# Side-chain substitutions in a minibinder against Cas2

A tyrosine on a strand near the C terminus marks this site on the CRISPR-associated endonuclease Cas2 from Candidatus Uhrbacteria. All structures and binding effects described here were computed, not measured.

Target sequence: MTKRNEVFQEILDVITEGGGLLMEWMENPHALRRRIRGTIPSEEWDRLFADKRKKRALRRLRKKKWIENKQKGNEIVFDLSNDAVIEYLKLSISQVNLNTHHNETLVIFDIPEVARNARQRFRRLLKKLGFRQAQLSVWSSLKDISPQMHSLITVLGIQKWVNVYRAILLN

Starting minibinder: MEKIEAEYEVEVNGKNYKLAQLSEGKEKFLKVFDENGKEVIRIDNISANTSDLELLMSLVLKRIKEKEEQ

Predicted structure:
């Protein structure tokens, strides 16, 4: 993971409280059709971005329109683009360790021919995230990442064609 | 309260397994029991009436076969 990706992930970890806003998205599907919005106390925001490295990273994210922020009283209101959320989820998944507790994340999809470009991009994404094809249309990972995968497919807008399961070996 | 929706019996390498589709409220589960009644596999988040059930059962049988070949 590059230094730029580490700072990006640190910023989003703090802003999203370790993915807490993504969990709220999963409970409120209407919010998943928009950028992630949140608030953070101005004092906490100022403390976070007093670091020159993080301040520079924030400027780059704003230039890319991956984040927008506005002060409202004693709070900062911020928005994250879908692109920022997708990249955050990819980095978060890449850092989940393979574990020994016998969990397997399964992804099963049936993306129609009219959307074959999306299907091919999704297959490439699964390979990049460490999934392997277990069977035709069934992809598997030994990482316990079903919530992150559910969020990812929702932000990508393909949830109508993709299902995520957790399989547990109980021996 | 889990409700049994369907049960299937299958033989893998001379051993019998029971595959059960269960529900609790709106949630669906696939559970696999060995011939002693011990649960050996569980799959969470199964939606009802999905074509995924056949693919999931095929994967379960594959996992059982792999375990038996160790």
């Amino acid at each position: 993971m590059t230094k730029r990706n580490e700072v990006f992930q640190e910023i989003l970890d703090v802003i999203t409280e370790g993915g807490g806003l993504l969990m709220e998205w999963m409970e409120n599907p209407h919010a998943l059709r928009r950028r992630i919005r949140g608030t953070i106390p101005s004092e906490e925001w100022d403390r976070l971005f007093a670091d020159k490295r993080k301040k520079r990273a924030l400027r780059r994210l704003r230039k890319k329109k991956w984040i927008e922020n506005k002060q409202k009283g004693n709070e900062i209101v911020f928005d994250l683009s879908n692109d920022a959320v997708i990249e955050y989820l990819k980095l978060s998944i890449s850092q989940v360790n393979l574990n020994t507790h016998h969990n397997e994340t399964l992804v099963i999809f049936d993306i129609p021919e009219v959307a074959r470009n999306a299907r091919q991009r999704f297959r490439r994404l699964l390979k990049k995230l460490g999934f392997r094809q277990a069977q035709l249309s069934v992809w598997s990972s030994l990482k316990d990442i079903s919530p992150q995968m559910h969020s990812l497919i929702t932000v990508l807008g393909i949830q109508k064609w993709v299902n995520v399961y957790r399989a547990i070996l109980l021996n | 309260m889990e409700k049994i929706e369907a049960e299937y019996e299958v033989e893998v390498n001379g051993k019998n397994y029971k595959l059960a589709q269960l529900s609790e409220g709106k949630e669906k589960f696939l559970k696999v029991f060995d011939e002693n009644g011990k649960e050996v596999i569980r799959i969470d988040n199964i939606s009802a009436n999905t074509s995924d059930l056949e693919l999931l059962m095929s994967l379960v049988l594959k996992r059982i076969k792999e375990k038996e070949e160790q």

The binder had 70 residues, so every residue numbered above 100 below belongs to the target. Initially, the binder's fourth strand paired with the target strand carrying that tyrosine, Tyr165, while its helix lay against Leu106, Ile108 and Val138. Each step was built on and compared with the reference, the best design up to that point.

## p.Leu30Phe

Leu30, in the binder's third strand, had no steady target contact. With phenylalanine, predicted affinity was higher, and this became the reference. The ring only grazed Tyr165, but Asn45 gained packing on Tyr165, and Ile46 gained contact with Ser146 and a backbone hydrogen bond to Val164. The benefit may have been indirect, through settling of that segment.

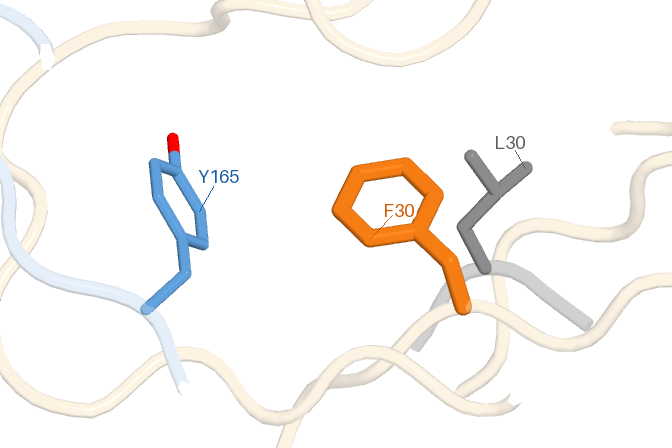
The p.Leu30Phe substitution near Tyr165, with the old side chain gray, the new one orange and target residues blue. Each close-up shows one of several predicted models, with close polar atoms joined by dashes; a bond that most other predictions lack is treated as absent in the text.

## p.Arg42Tyr

Arg42, in the fourth strand, paired backbone to backbone with Ile168. Predicted affinity was much lower with tyrosine, and the variant could not be placed reliably on the target. The contacts offered no explanation, since tyrosine can form the same backbone bond.

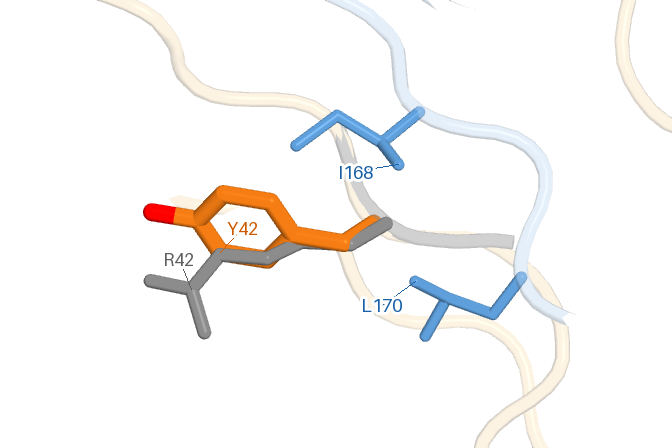
The p.Arg42Tyr substitution beside Ile168 and Leu170.

## p.Ile41Val/p.Ala48Lys/p.Asn49Asp/p.Ser58Val

Strand residue Ile41 rested on Leu169, and helical Ser58 hydrogen-bonded to Gln135. In the intervening loop, Ala48 touched Asn163 and Tyr165, while Asn49 bonded to Gln159 and Asn163. The combination gave much lower predicted affinity and an uncertain binding arrangement. No single substitution could be blamed.

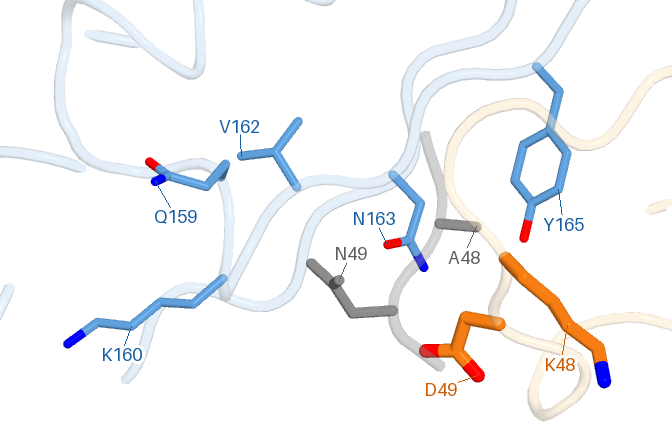
The p.Asn49Asp and p.Ala48Lys substitutions, overlaid on the earlier design's pose, near Gln159, Asn163 and Tyr165.

## p.Leu59Phe

Leu59, in the helix, packed against Leu106. Phenylalanine gave much higher predicted affinity and was carried forward. Its ring reached Glu104 and Ala167 as well as Leu106, probably covering a largely nonpolar patch that leucine had left underfilled.

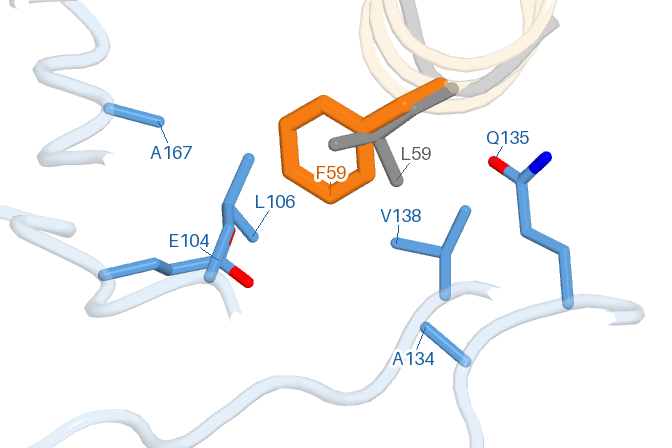
The p.Leu59Phe substitution among Glu104, Leu106, Val138 and Ala167.

## p.Leu56Tyr

One helical turn earlier, Leu56 lay against Ile108 and Tyr165. Predicted affinity was much lower with tyrosine. Both contacts persisted and Lys67 gained a bond to Asn171, but Asn45 lost Tyr165, Asp52 lost Ile108, and Thr50 lost a hydrogen bond to Asn163. The larger ring may have crowded its neighbors away.

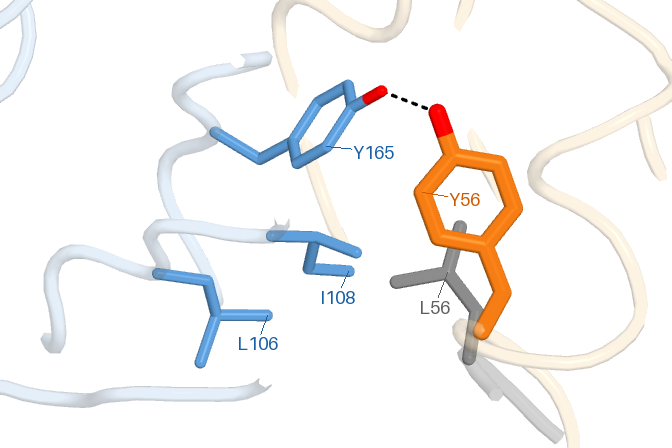
The p.Leu56Tyr substitution beside Leu106, Ile108 and Tyr165.

## p.Phe59Tyr

Phe59 covered Glu104, Leu106 and Ala167. Adding a hydroxyl left predicted affinity about the same, and phenylalanine stayed. Tyr59 retained Leu106 and Ala167 and hydrogen-bonded to Glu104 and, through backbone, Gln135. The new bonding perhaps only repaid the cost of removing water from the hydroxyl.

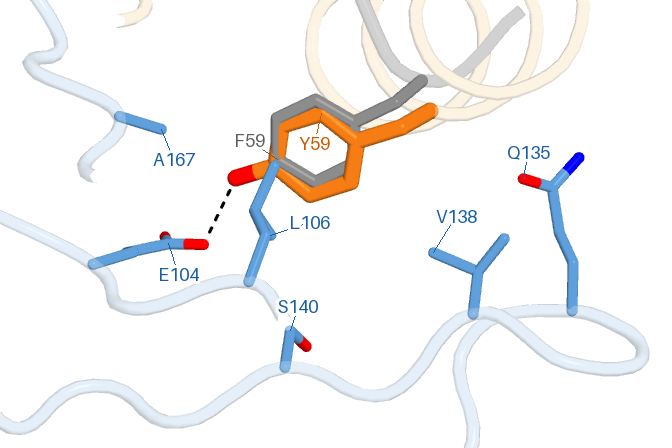
The p.Phe59Tyr substitution near Glu104, Leu106, Gln135 and Ala167.

## p.Arg42Met

Arg42 still paired with Ile168 in the fourth strand. Methionine made little difference to predicted affinity and was not adopted. The backbone bond survived, suggesting that the positive charge was dispensable.

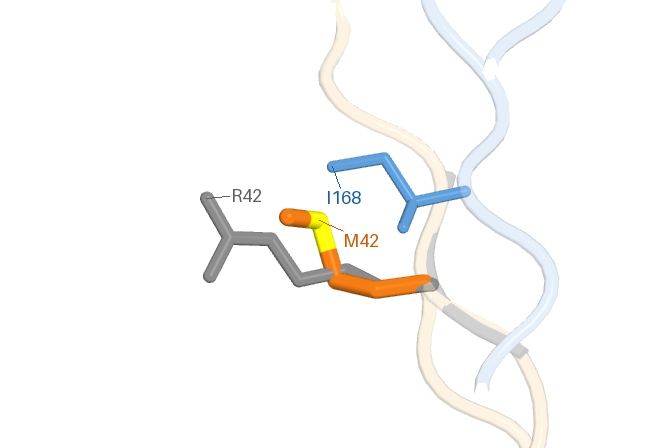
The p.Arg42Met substitution beside Ile168.

## p.Asp44Gln

Further along the strand, Asp44 formed a backbone hydrogen bond with Arg166. Predicted affinity was essentially unchanged with glutamine, so aspartate remained. Gln44 kept the pairing and added another bond to Arg166, which may merely have offset the loss of a complementary charge.

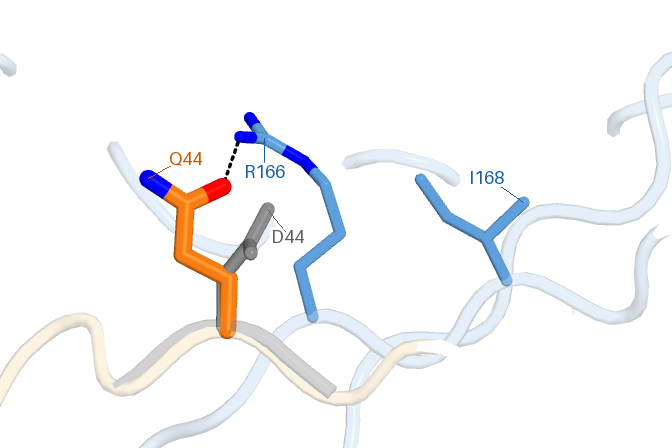
The p.Asp44Gln substitution near Arg166 and Ile168.

## p.Glu39Gln/p.Asn45Gln/p.Ser47Thr/p.Lys62Leu

Loop residue Glu39 touched Leu170, and strand residue Asn45 touched Tyr165. Ser47, in the following loop, bonded to His150 and the Val164 backbone, and helical Lys62 to the Ala134 backbone. Predicted affinity was higher, and all four substitutions entered the reference.

Both glutamines preserved the earlier contacts. Thr47 gave up the His150 bond but packed on His150 and Val164 and bonded to Val162, Asn163 and Val164. Leu62 lay against Ala134 and Gln135. Asn49 gained contacts with Gln159, Lys160 and Val162, while Ala48 lost Asn163 and Tyr165, and Ile46 lost Arg166. A better-seated loop and added nonpolar packing were plausible causes, but no substitution was isolated.

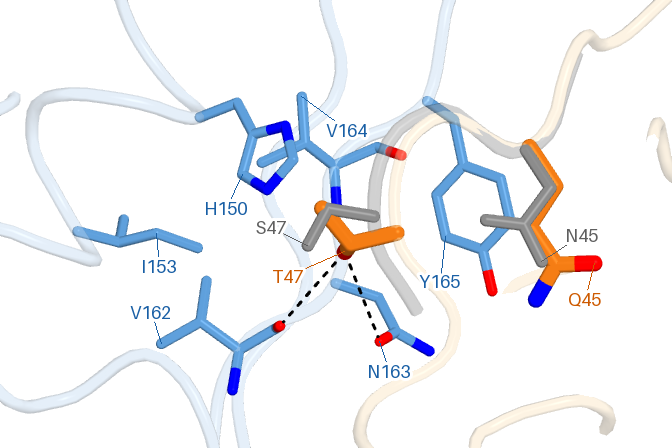
The p.Ser47Thr and p.Asn45Gln substitutions near His150, Val162, Asn163, Val164 and Tyr165.

## p.Lys67Arg

Near the end of the helix, Lys67 brushed Leu170 and Asn171. Arginine produced no clear shift in predicted affinity and was not kept. It bonded to the backbone of both residues, but the target's terminus was probably too exposed for this to matter.

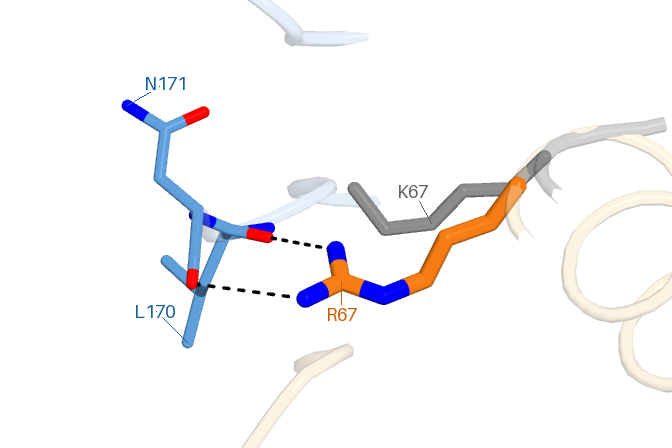
The p.Lys67Arg substitution beside Leu170 and Asn171.

## p.Thr47Lys/p.Thr50Ser/p.Asp52Glu/p.Leu62Val

In the loop, Thr47 bonded to Val162, Asn163 and Val164, Thr50 to Asn163, and Asp52 to Asn163 and Tyr165. Helical Leu62 covered Ala134 and Gln135. Predicted affinity was much lower for this set.

Lys47 reached Gln159 but, of the former hydrogen bonds, kept only the Val164 backbone pairing. Ser50 held its bond, Glu52 retained only packing on Ile108, and Val62 lost Ala134. Asn49 also lost its Val162 bond. Disruption of the loop's polar network was a likely cause, though individual contributions were unresolved.

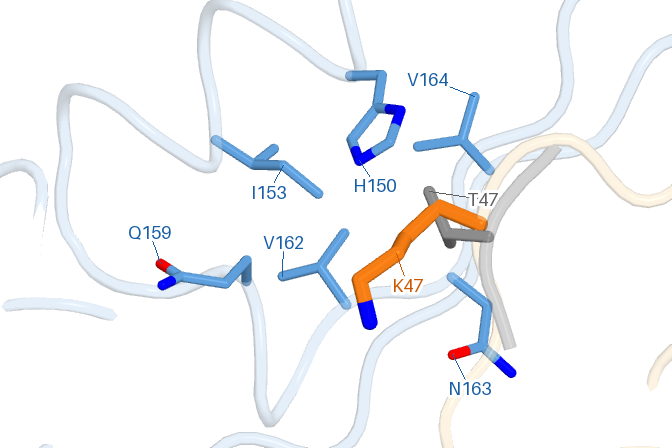
The p.Thr47Lys substitution near His150, Gln159, Val162, Asn163 and Val164.

## p.Arg42Tyr in the updated reference

Strand residue Arg42 now packed on Ile168 besides pairing with it. This time, tyrosine left predicted affinity about level, and arginine stayed. Tyr42 kept both interactions, although Thr47 lost its Asn163 bond and Phe59 lost Ala167. The earlier drop thus appeared to reflect the surrounding sequence or an uncertain prediction, rather than a general intolerance of tyrosine.

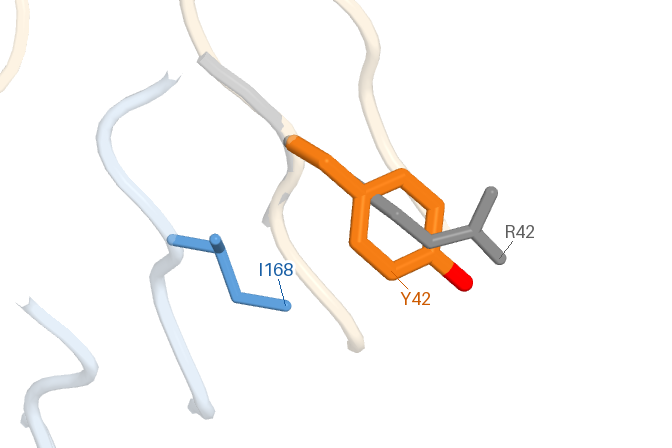
The p.Arg42Tyr substitution beside Ile168.

## p.Ser58Val

Helical Ser58 hydrogen-bonded to Gln135. Predicted affinity was comparable with valine alone, and serine was retained. Val58 packed on Gln135, perhaps compensating for the lost bonds and for Phe59 losing Gln135 and Val138. Valine was therefore tolerated, at least in this background.

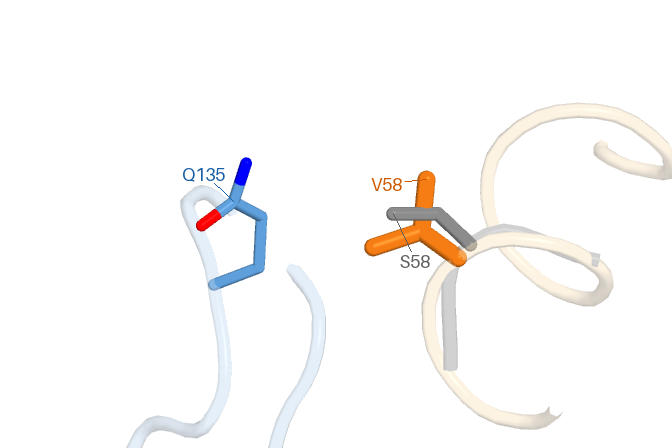
The p.Ser58Val substitution beside Gln135.

## p.Gln45Ile

Gln45, in the fourth strand, leaned on Tyr165. Isoleucine scarcely moved predicted affinity and was not adopted. It also packed on Tyr165, and Ala48 regained Asn163, but Thr47 lost bonds to Val162, Asn163 and Val164. Gains and losses may have balanced.

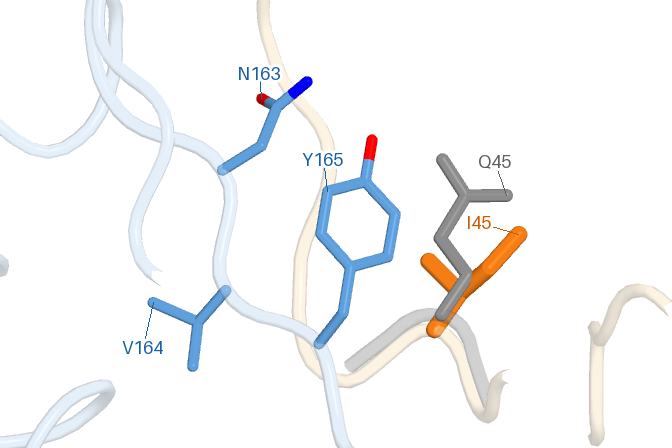
The p.Gln45Ile substitution near Asn163, Val164 and Tyr165.

## p.Lys38Tyr

Loop residue Lys38 only skimmed Asn171. Predicted affinity was similar with tyrosine, so the reference stood. Tyr38 found no lasting target contact, consistent with a peripheral position.

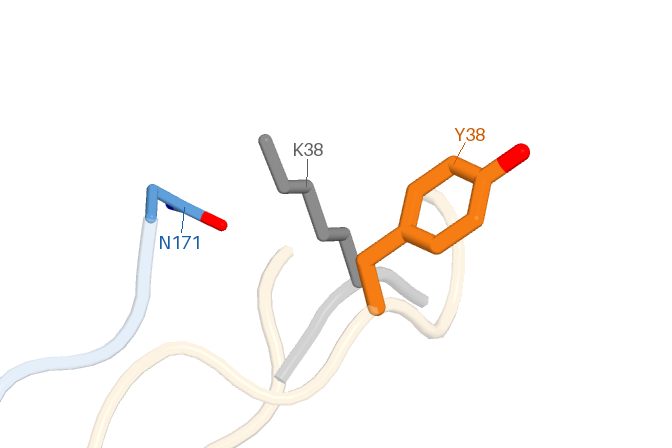
The p.Lys38Tyr substitution near Asn171.

## p.Leu55Gln

Leu55, in the helix, packed against Ile108 and Val138. Glutamine left predicted affinity roughly unchanged and was not carried forward. Both contacts remained, although Ser58 and Phe59 lost bonds to Gln135. Glutamine's methylene groups may have supplied enough packing.

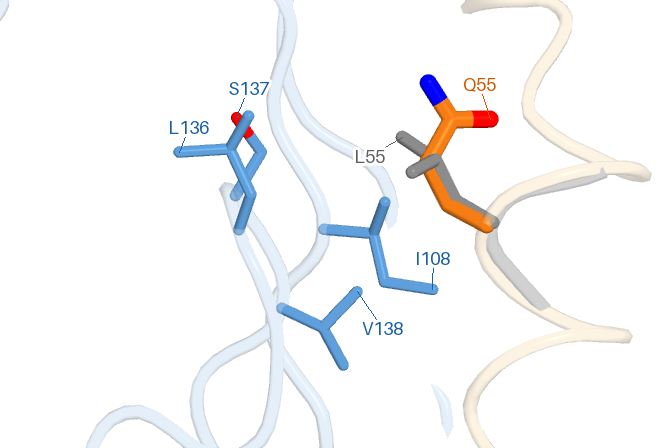
The p.Leu55Gln substitution among Ile108, Leu136, Ser137 and Val138.

## p.Asp44Pro/p.Gln45Asn/p.Asn49Ala/p.Phe59Trp

In the strand, Asp44 paired with Arg166 and Gln45 touched Tyr165. Loop residue Asn49 bonded to Gln159, Val162 and Asn163, and helical Phe59 covered the Leu106 patch. Together, the substitutions gave much lower predicted affinity.

Pro44, lacking a backbone NH, touched Ile168 but no longer paired with Arg166. Asn45 and Ala49 made only glancing contacts, and Ile46 lost Ser146, His150 and its Val164 bond. Trp59 kept the nonpolar contacts but lost Glu104 and Gln135. Despite a new Glu66–Arg132 salt bridge, the strand and loop apparently loosened, though no substitution could be singled out.

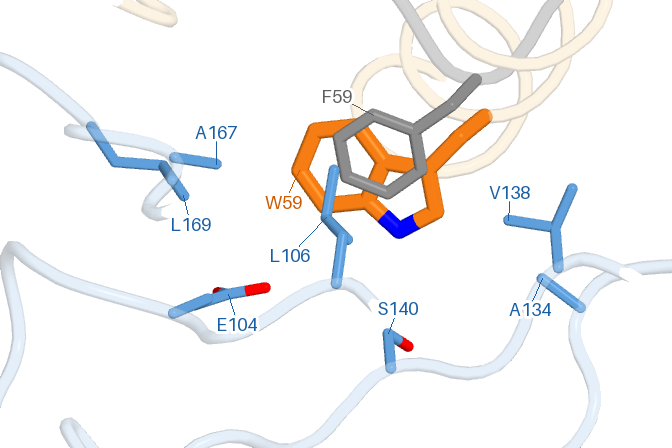
The p.Phe59Trp substitution near Glu104, Leu106, Val138 and Ala167.

## Resulting design

The best design carried p.Leu30Phe/p.Glu39Gln/p.Asn45Gln/p.Ser47Thr/p.Leu59Phe/p.Lys62Leu. Its predicted affinity was much higher than the starting design's, and its interface was modelled with confidence.

Final sequence: MEKIEAEYEVEVNGKNYKLAQLSEGKEKFFKVFDENGKQVIRIDQITANTSDLELLMSFVLLRIKEKEEQ

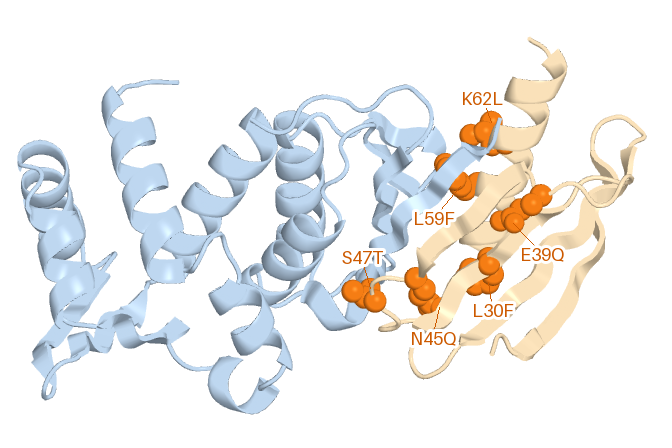
The final complex, with the target pale blue, the binder pale orange and side chains differing from the start as orange spheres.

## What the target favors

The predictions favored a continuous strand, with binder residues 40, 42, 44, 46 and 47 bonding to the target backbone from Leu170 to Val164, and Ile41 and Ile43 packing on Leu169, Ala167 and Tyr165. Side chains could vary at 42, 44 and 45, although tyrosine at 42 was tolerated in only one background. Phenylalanine at 30 seemed to support this segment.

In the helix, the clearest preference was for phenylalanine or tyrosine at 59, over Leu106 and Ala167, with leucine at 56 against Ile108 and Tyr165. Positions 55 and 58 accepted polar or nonpolar residues. In the loop, the favored design used the short polar side chains of Thr47, Asn49 and Asp52 around Asn163.

The predictions argued against tyrosine at 56 and, from combined substitutions only, against proline in the paired strand or longer side chains at 47 and 52. Extra hydrogen bonds to Glu104, Arg166 or the target's terminus brought no clear predicted gain.